# Tuning a minibinder against a DUF3052 family protein

Target, a DUF3052 family protein from Alphaproteobacteria: MPTTSPTDARPQGNRAGKTGPVAANQDDPISVPQKLGFKPGMVCSVLDVPNGFRHGLPATSAAEPELILAFATDRASLGRVAARALDLYGVGGRLWFAYPKKGGPIRSDLDRDHGWEPLTQAGLLPVTQVALDGTWSALRFRLREEVPTLTRKGG

Starting minibinder, 71 residues: SRLEEVEARIERMSREHFEAVGEPFDPSQAYHERVMKEVSEGLKRTDGERFREFRALRRELYELWAEAAAQ

A model of the two together, with the target as the first chain:
Amino acid sequence: MPTTSPTDARPQGNRAGKTGPVAANQDDPISVPQKLGFKPGMVCSVLDVPNGFRHGLPATSAAEPELILAFATDRASLGRVAARALDLYGVGGRLWFAYPKKGGPIRSDLDRDHGWEPLTQAGLLPVTQVALDGTWSALRFRLREEVPTLTRKGG
Amino acid sequence: SRLEEVEARIERMSREHFEAVGEPFDPSQAYHERVMKEVSEGLKRTDGERFREFRALRRELYELWAEAAAQ
């Protein structure tokens, strides 16, 4: 908190921008954070972000983030990043896994319907999909018992 | 196999945890994230060395599950 508003600090390395010091993402489409359900003030963790990807989320690392975006290029990388994401995941959080689009430039053995066994065997269900950009989609997962009504048939 | 070894160790540590706290343990749910997280949190409070061991096994489990699906 120092300060949410102090203007120019001395010597000026101001932290003014809120989602902000992730420089490449402060000016980027707010739509990626909105697609993921981000609201100002949320604590976020982004895992294994590809070089050059601009997600627009604040750059924080916390023991209990409210929103997690984890990138998995293929099944093997999903197995590695899932462990780290689930260590961070808490009740009520938003857990997103980004994966390559089928029509995009990255070939992958993950797609919307296949490869998610590390999550589904652990009792998580996919509940929402969004497109992040021309290369990446994201699936949101929740623990079954966190879904008050089983209105989403995940997988 | 390594997957079977990791699964057995996770199940054993979870069974020991639930027995120690006097709660029932259902082996068919041993690998559900909620169950493993409960064991992990309990160990974190009572035995940090076992906590780190259990966490490492969970992390390896997810990697092995990804590998097993490819075989």

The site on the target centred on a helical stretch bearing Arg80, Ala83, Leu86 and Asp87, together with a second that carried Pro118, Gln121 and Ala122. Target Tyr89, Leu143 and Glu145 extended this surface, which offered a mix of nonpolar side chains, charges and exposed backbone. The binder met it mainly through its second and third helices.

All structures and binding effects described here were predicted by computation rather than measured. Each mutant was made from, and compared with, the parent sequence, meaning the best design at that point.

## 1. K37I

The K37I mutant was predicted to bind far worse than the parent sequence. Lys37, on the binder's second helix, had formed hydrogen bonds to the backbone of target Leu86 and Tyr89. Isoleucine is shorter and has no side-chain donor, and the mutant could not be placed reliably on the target. The likely cost was the loss of an amino group able to reach that backbone.

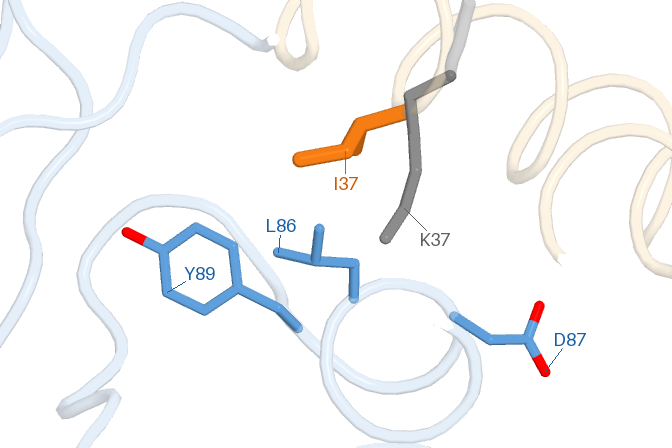
K37I beside target Leu86, Asp87 and Tyr89, with the old side chain in gray, the new one in orange and target residues in blue. In every panel, a dashed line is a polar contact in that particular model; a bond that most other predictions lack is treated as absent in the text.

## 2. A66R

Predicted binding was far worse with A66R. Binder Ala66, on the third helix, had only grazed target Arg75, Gly79 and Pro118. A long, positive side chain may have been crowded there, or repelled by target Arg75, although the mutant gave no trustworthy complex in which to check either idea.

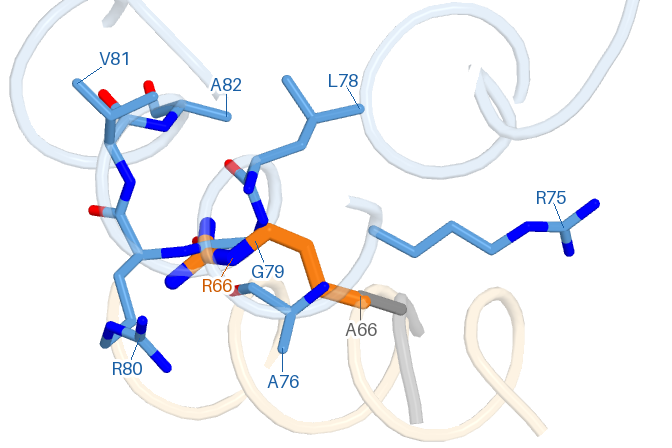
A66R laid onto the parent's pose, near target Arg75, Gly79, Arg80 and Ala82.

## 3. R34L

R34L left predicted binding about the same and was not kept. On the second helix, binder Arg34 had formed a salt bridge with target Glu145, whereas leucine rested against target Leu143. Either the nonpolar contact made up for the lost charge pair, or that pair had contributed little.

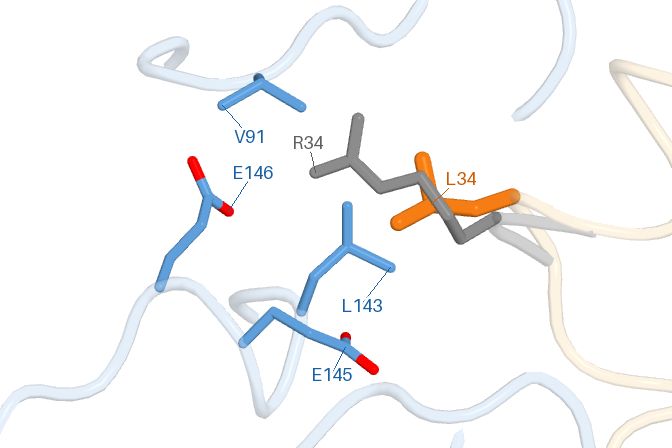
R34L with target Val91, Leu143, Glu145 and Glu146.

## 4. W65T

The W65T mutant was predicted to bind about as well as the parent sequence, which stayed in place. Trp65, on the binder's third helix, had covered target Pro118, Gln121 and Ala122 and hydrogen-bonded to Gln121. Threonine retained only the contact with Pro118, suggesting that neither the large ring nor its hydrogen bond was indispensable.

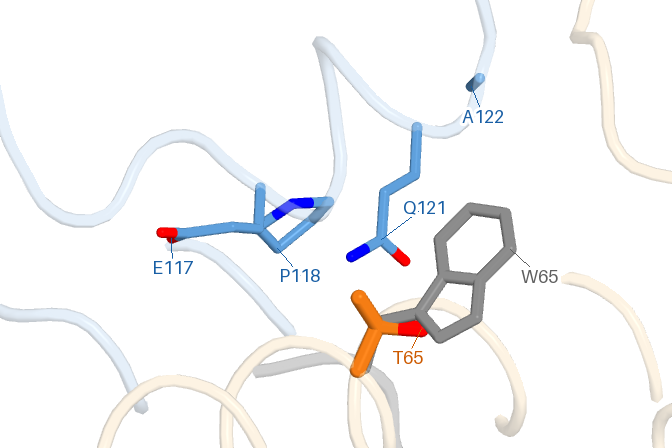
W65T with target Glu117, Pro118, Gln121 and Ala122.

## 5. R59A

With R59A, predicted binding hardly changed, and the mutation was set aside. The salt bridge from binder Arg59, on the third helix, to target Asp87 disappeared, and alanine merely brushed target Gly79 and Ala83. Elsewhere, binder Ala66 settled against target Arg75. That gain may have offset the loss, or binder Arg58 may have been partner enough for Asp87.

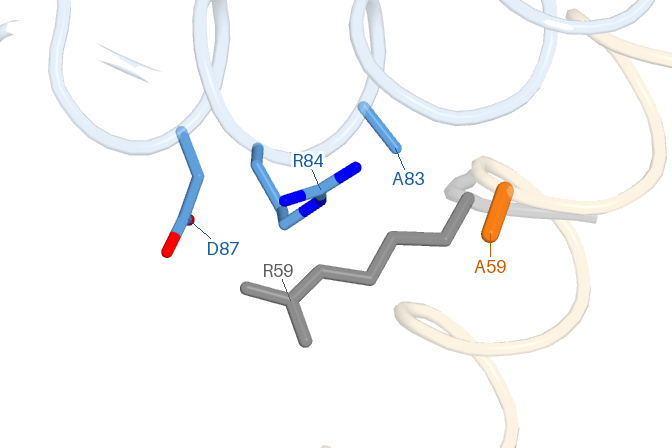
R59A with target Ala83, Arg84 and Asp87.

## 6. K37Y

K37Y was predicted to bind worse. Where binder Lys37 had hydrogen-bonded to the backbone of target Leu86 and Tyr89, tyrosine left the docking uncertain. Its hydroxyl can donate a hydrogen bond, but it is uncharged and held on a rigid ring. Taken with K37I, this suggested that the site preferred lysine's flexible reach and positive tip.

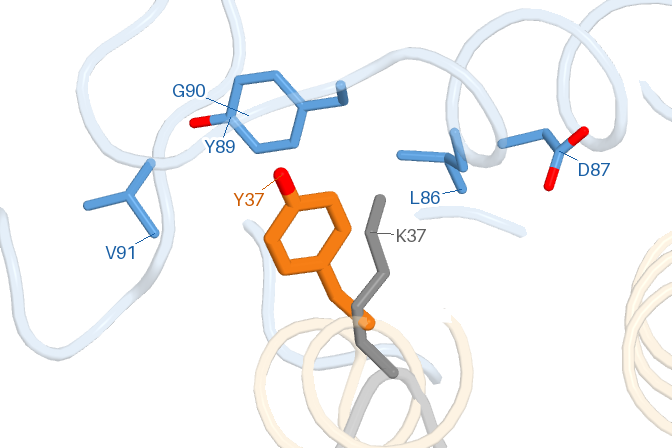
K37Y with target Leu86, Asp87, Tyr89, Gly90 and Val91.

## 7. A66V

The prediction for A66V was worse binding than the parent sequence. The light contacts of binder Ala66 with target Arg75, Gly79 and Pro118 gave way to a poorly defined complex. Because valine is neutral, charge could not explain both losses at this position. Limited room was a plausible common cause, and valine also suits helices less well than alanine.

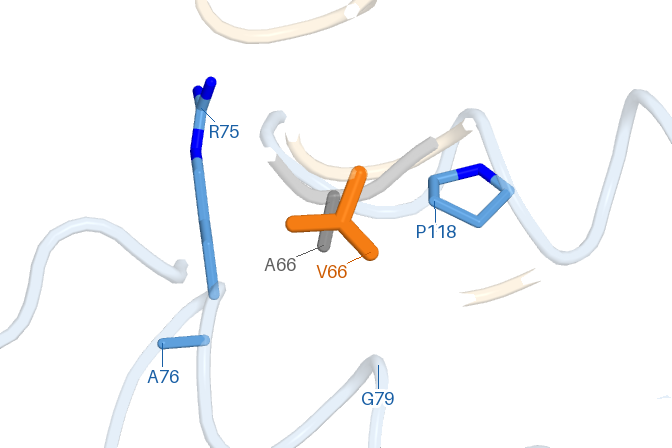
A66V with target Arg75, Ala76, Gly79 and Pro118.

## 8. R34T

R34T made no clear difference to predicted binding, so the binder kept Arg34. Like leucine before it, threonine gave up the salt bridge to target Glu145 and lay against target Leu143. Charged, nonpolar and small polar side chains had now fared alike, marking this as a tolerant position.

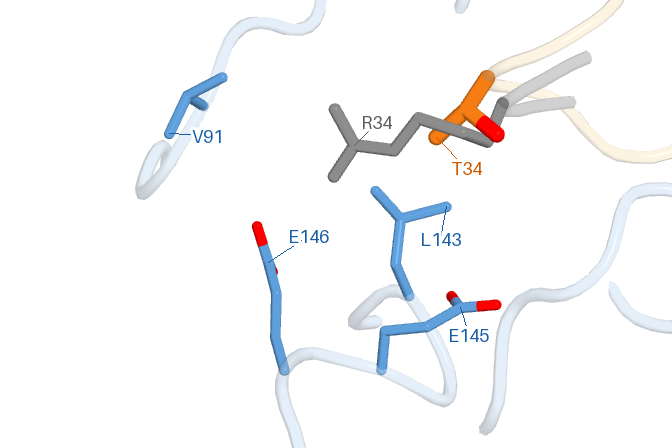
R34T with target Val91, Leu143, Glu145 and Glu146.

## 9. W65Q

The W65Q mutant was predicted to bind far worse. Binder Trp65 had lain across target Pro118, Gln121 and Ala122, but no dependable arrangement emerged with glutamine. Loss of size alone was an unlikely cause, since threonine had been tolerated. Perhaps tryptophan's ring and threonine's methyl group both offered Pro118 a nonpolar surface that glutamine's amide could not.

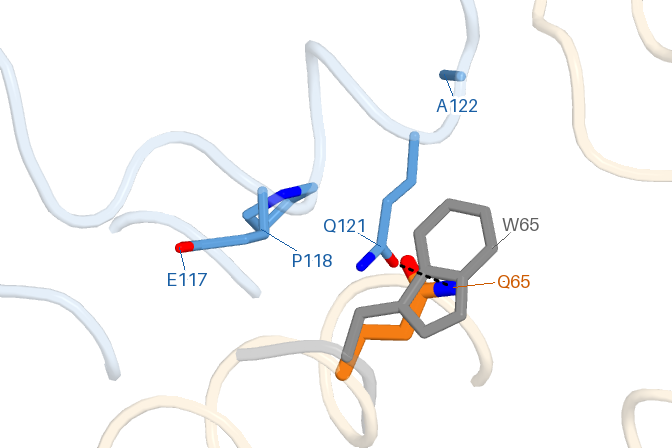
W65Q with target Glu117, Pro118, Gln121 and Ala122.

## 10. R58W

R58W made predicted binding far worse. Binder Arg58, on the third helix, had formed a salt bridge with target Asp87. Tryptophan removed the positive charge and added a broad, stiff ring. Either change could have been responsible, and the modelled complex was too uncertain to tell them apart.

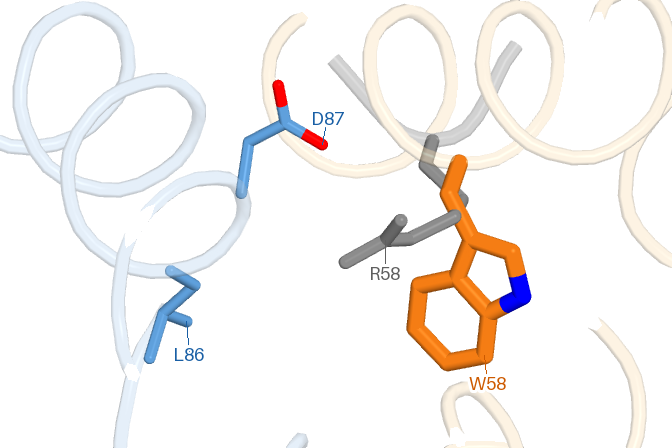
R58W with target Leu86 and Asp87.

## 11. R58Y

R58Y was also predicted to bind far worse, leaving the starting design as the parent sequence. Tyrosine's hydroxyl could in principle hydrogen-bond to target Asp87, yet no convincing binding mode appeared. The salt bridge from binder Arg58 thus seemed more important than that from Arg59, though only aromatic replacements were tried at position 58, so shape remained a possible cause.

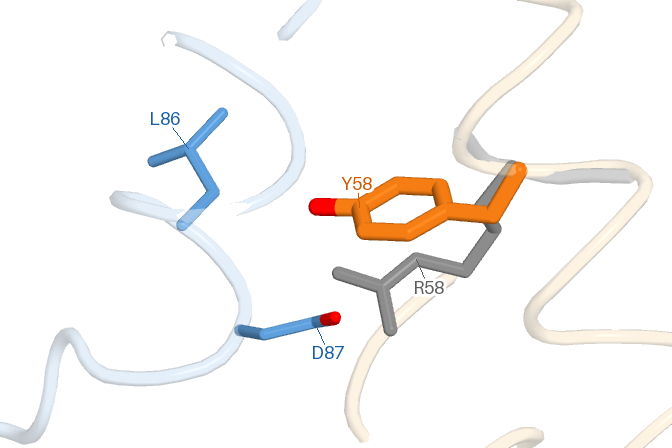
R58Y laid onto the parent's pose, beside target Leu86 and Asp87.

## 12. E63V

The E63V mutant was predicted to bind far better and became the parent sequence. Binder Glu63, on the third helix, had leaned against target Arg80, and valine did the same, so the contacts did not explain the gain. Despite their opposite charges, the glutamate and arginine had shown no salt bridge. A compact nonpolar group may simply have been a better match for the hydrocarbon stem of Arg80.

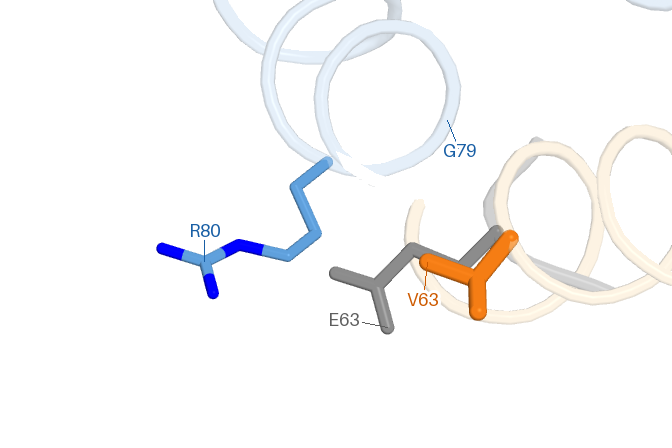
E63V with target Gly79 and Arg80.

## 13. H32N

Adding H32N to the E63V parent gave worse predicted binding. His32, in a binder loop, had rested on target Gly123 and hydrogen-bonded to target Glu145. Asparagine preserved the hydrogen bond but lost the packing, and the salt bridge from binder Arg34 to Glu145 also vanished. Since that bridge had been dispensable earlier, the histidine ring's fit against Gly123 was the likelier loss to matter.

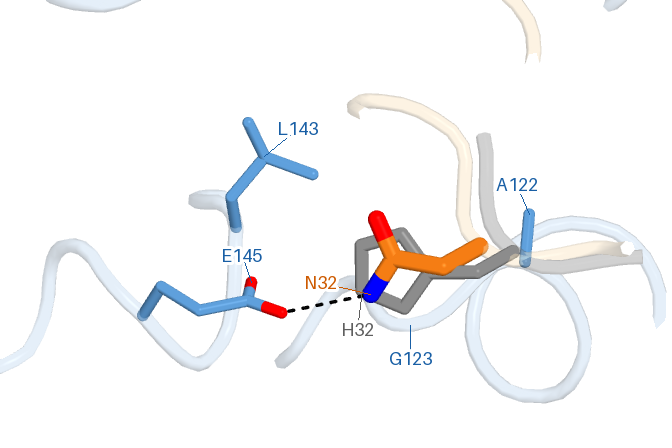
H32N with target Ala122, Gly123, Leu143 and Glu145.

## 14. Y31F

Predicted binding was essentially unchanged by Y31F, which was not carried forward. Tyrosine and phenylalanine at this binder loop position both made only glancing contact with target Gln121 and Ala122. The hydroxyl that distinguishes them apparently did little at the fringe of the interface.

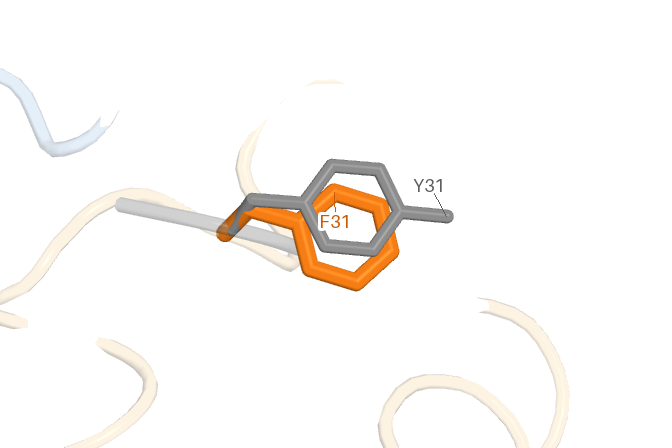
Y31F, with no target residue close enough to be drawn.

## 15. E33H

The E33H mutant was predicted to bind about as well as the parent sequence and was not adopted. Binder Glu33, on the second helix, had touched target Leu86, Ala122 and Leu143, with a backbone-to-backbone hydrogen bond to Ala122. Histidine kept that bond and the contacts with Leu86 and Leu143, but traded packing against Ala122 for packing against target Tyr89 and a hydrogen bond to its backbone.

Meanwhile, binder Lys37 lost its hydrogen bond to target Leu86, and binder Tyr62 lost its packing against target Ala82 and Ala122. The gains and losses may have cancelled, which is a reason to look beyond the mutated residue.

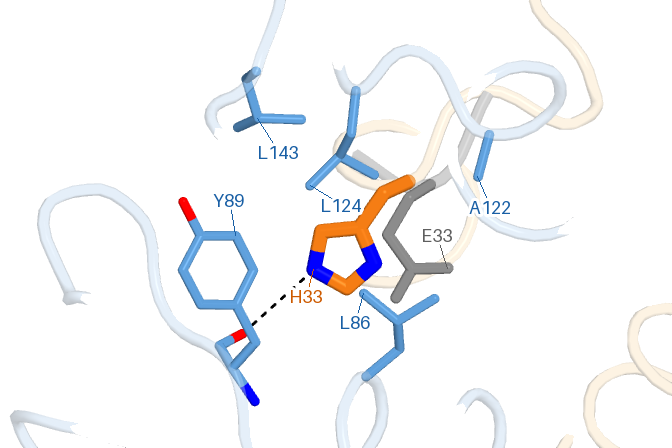
E33H with target Leu86, Tyr89, Ala122, Leu124 and Leu143.

## 16. Y62F

Y62F was predicted to bind better and joined E63V in the parent sequence. On the third helix, binder Tyr62 had nestled among target Ala82, Ala83, Leu86, Pro118 and Ala122, and phenylalanine kept all these neighbours. Elsewhere, binder Arg34 lost some packing against target Glu145 while retaining its salt bridge. No new contact accounted for the gain, but removing a hydroxyl from such nonpolar surroundings plausibly lowered the cost of shedding water.

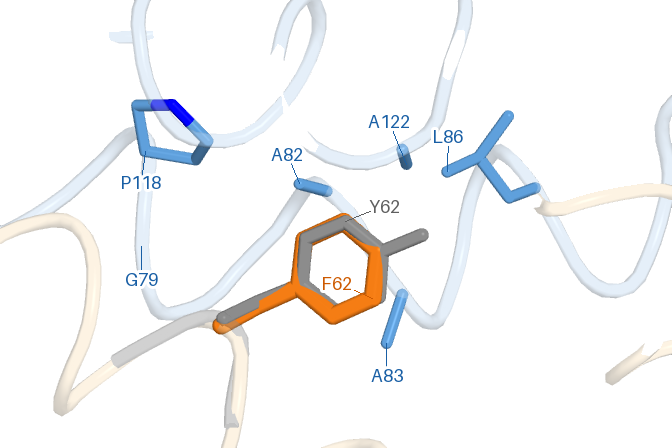
Y62F with target Gly79, Ala82, Ala83, Leu86, Pro118 and Ala122.

## The final design

The best design was E63V+Y62F. It was predicted to bind far better than the starting sequence, with a confidently modelled interface.

Final sequence: SRLEEVEARIERMSREHFEAVGEPFDPSQAYHERVMKEVSEGLKRTDGERFREFRALRRELFVLWAEAAAQ

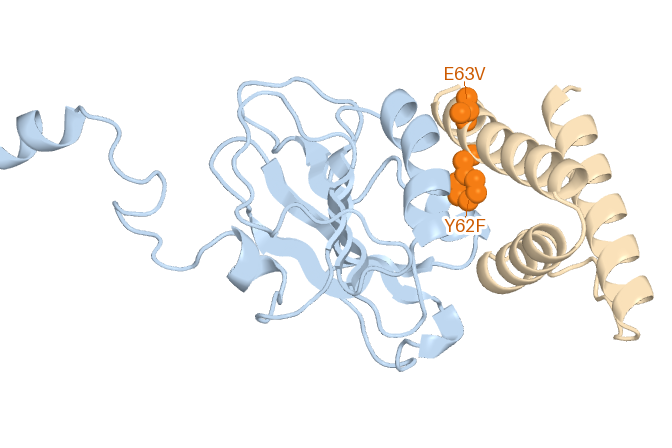
The whole final complex, with the target in pale blue, the binder in pale orange and the side chains changed by E63V+Y62F as orange spheres.

## What this target wants from a binder

The predictions favored nonpolar side chains on the binder's third helix: phenylalanine at position 62 for the patch formed by target Ala82, Ala83, Leu86, Pro118 and Ala122, and valine at 63 against target Arg80. Binder position 65 accepted tryptophan or threonine against target Pro118, while 66 did best as a small alanine.

Around this patch, they favored keeping particular polar contacts: binder Lys37 to the target backbone around Leu86 and Tyr89, binder Arg58 to target Asp87, and binder His32 to target Glu145. Binder positions 31, 33, 34 and 59 tolerated the replacements tried, with the backbone of 33 bonding to target Ala122 under either side chain.

The changes to avoid, according to the predictions, were isoleucine or tyrosine at binder position 37, tryptophan or tyrosine at 58, the larger valine or arginine at 66, glutamine at 65 and asparagine at 32.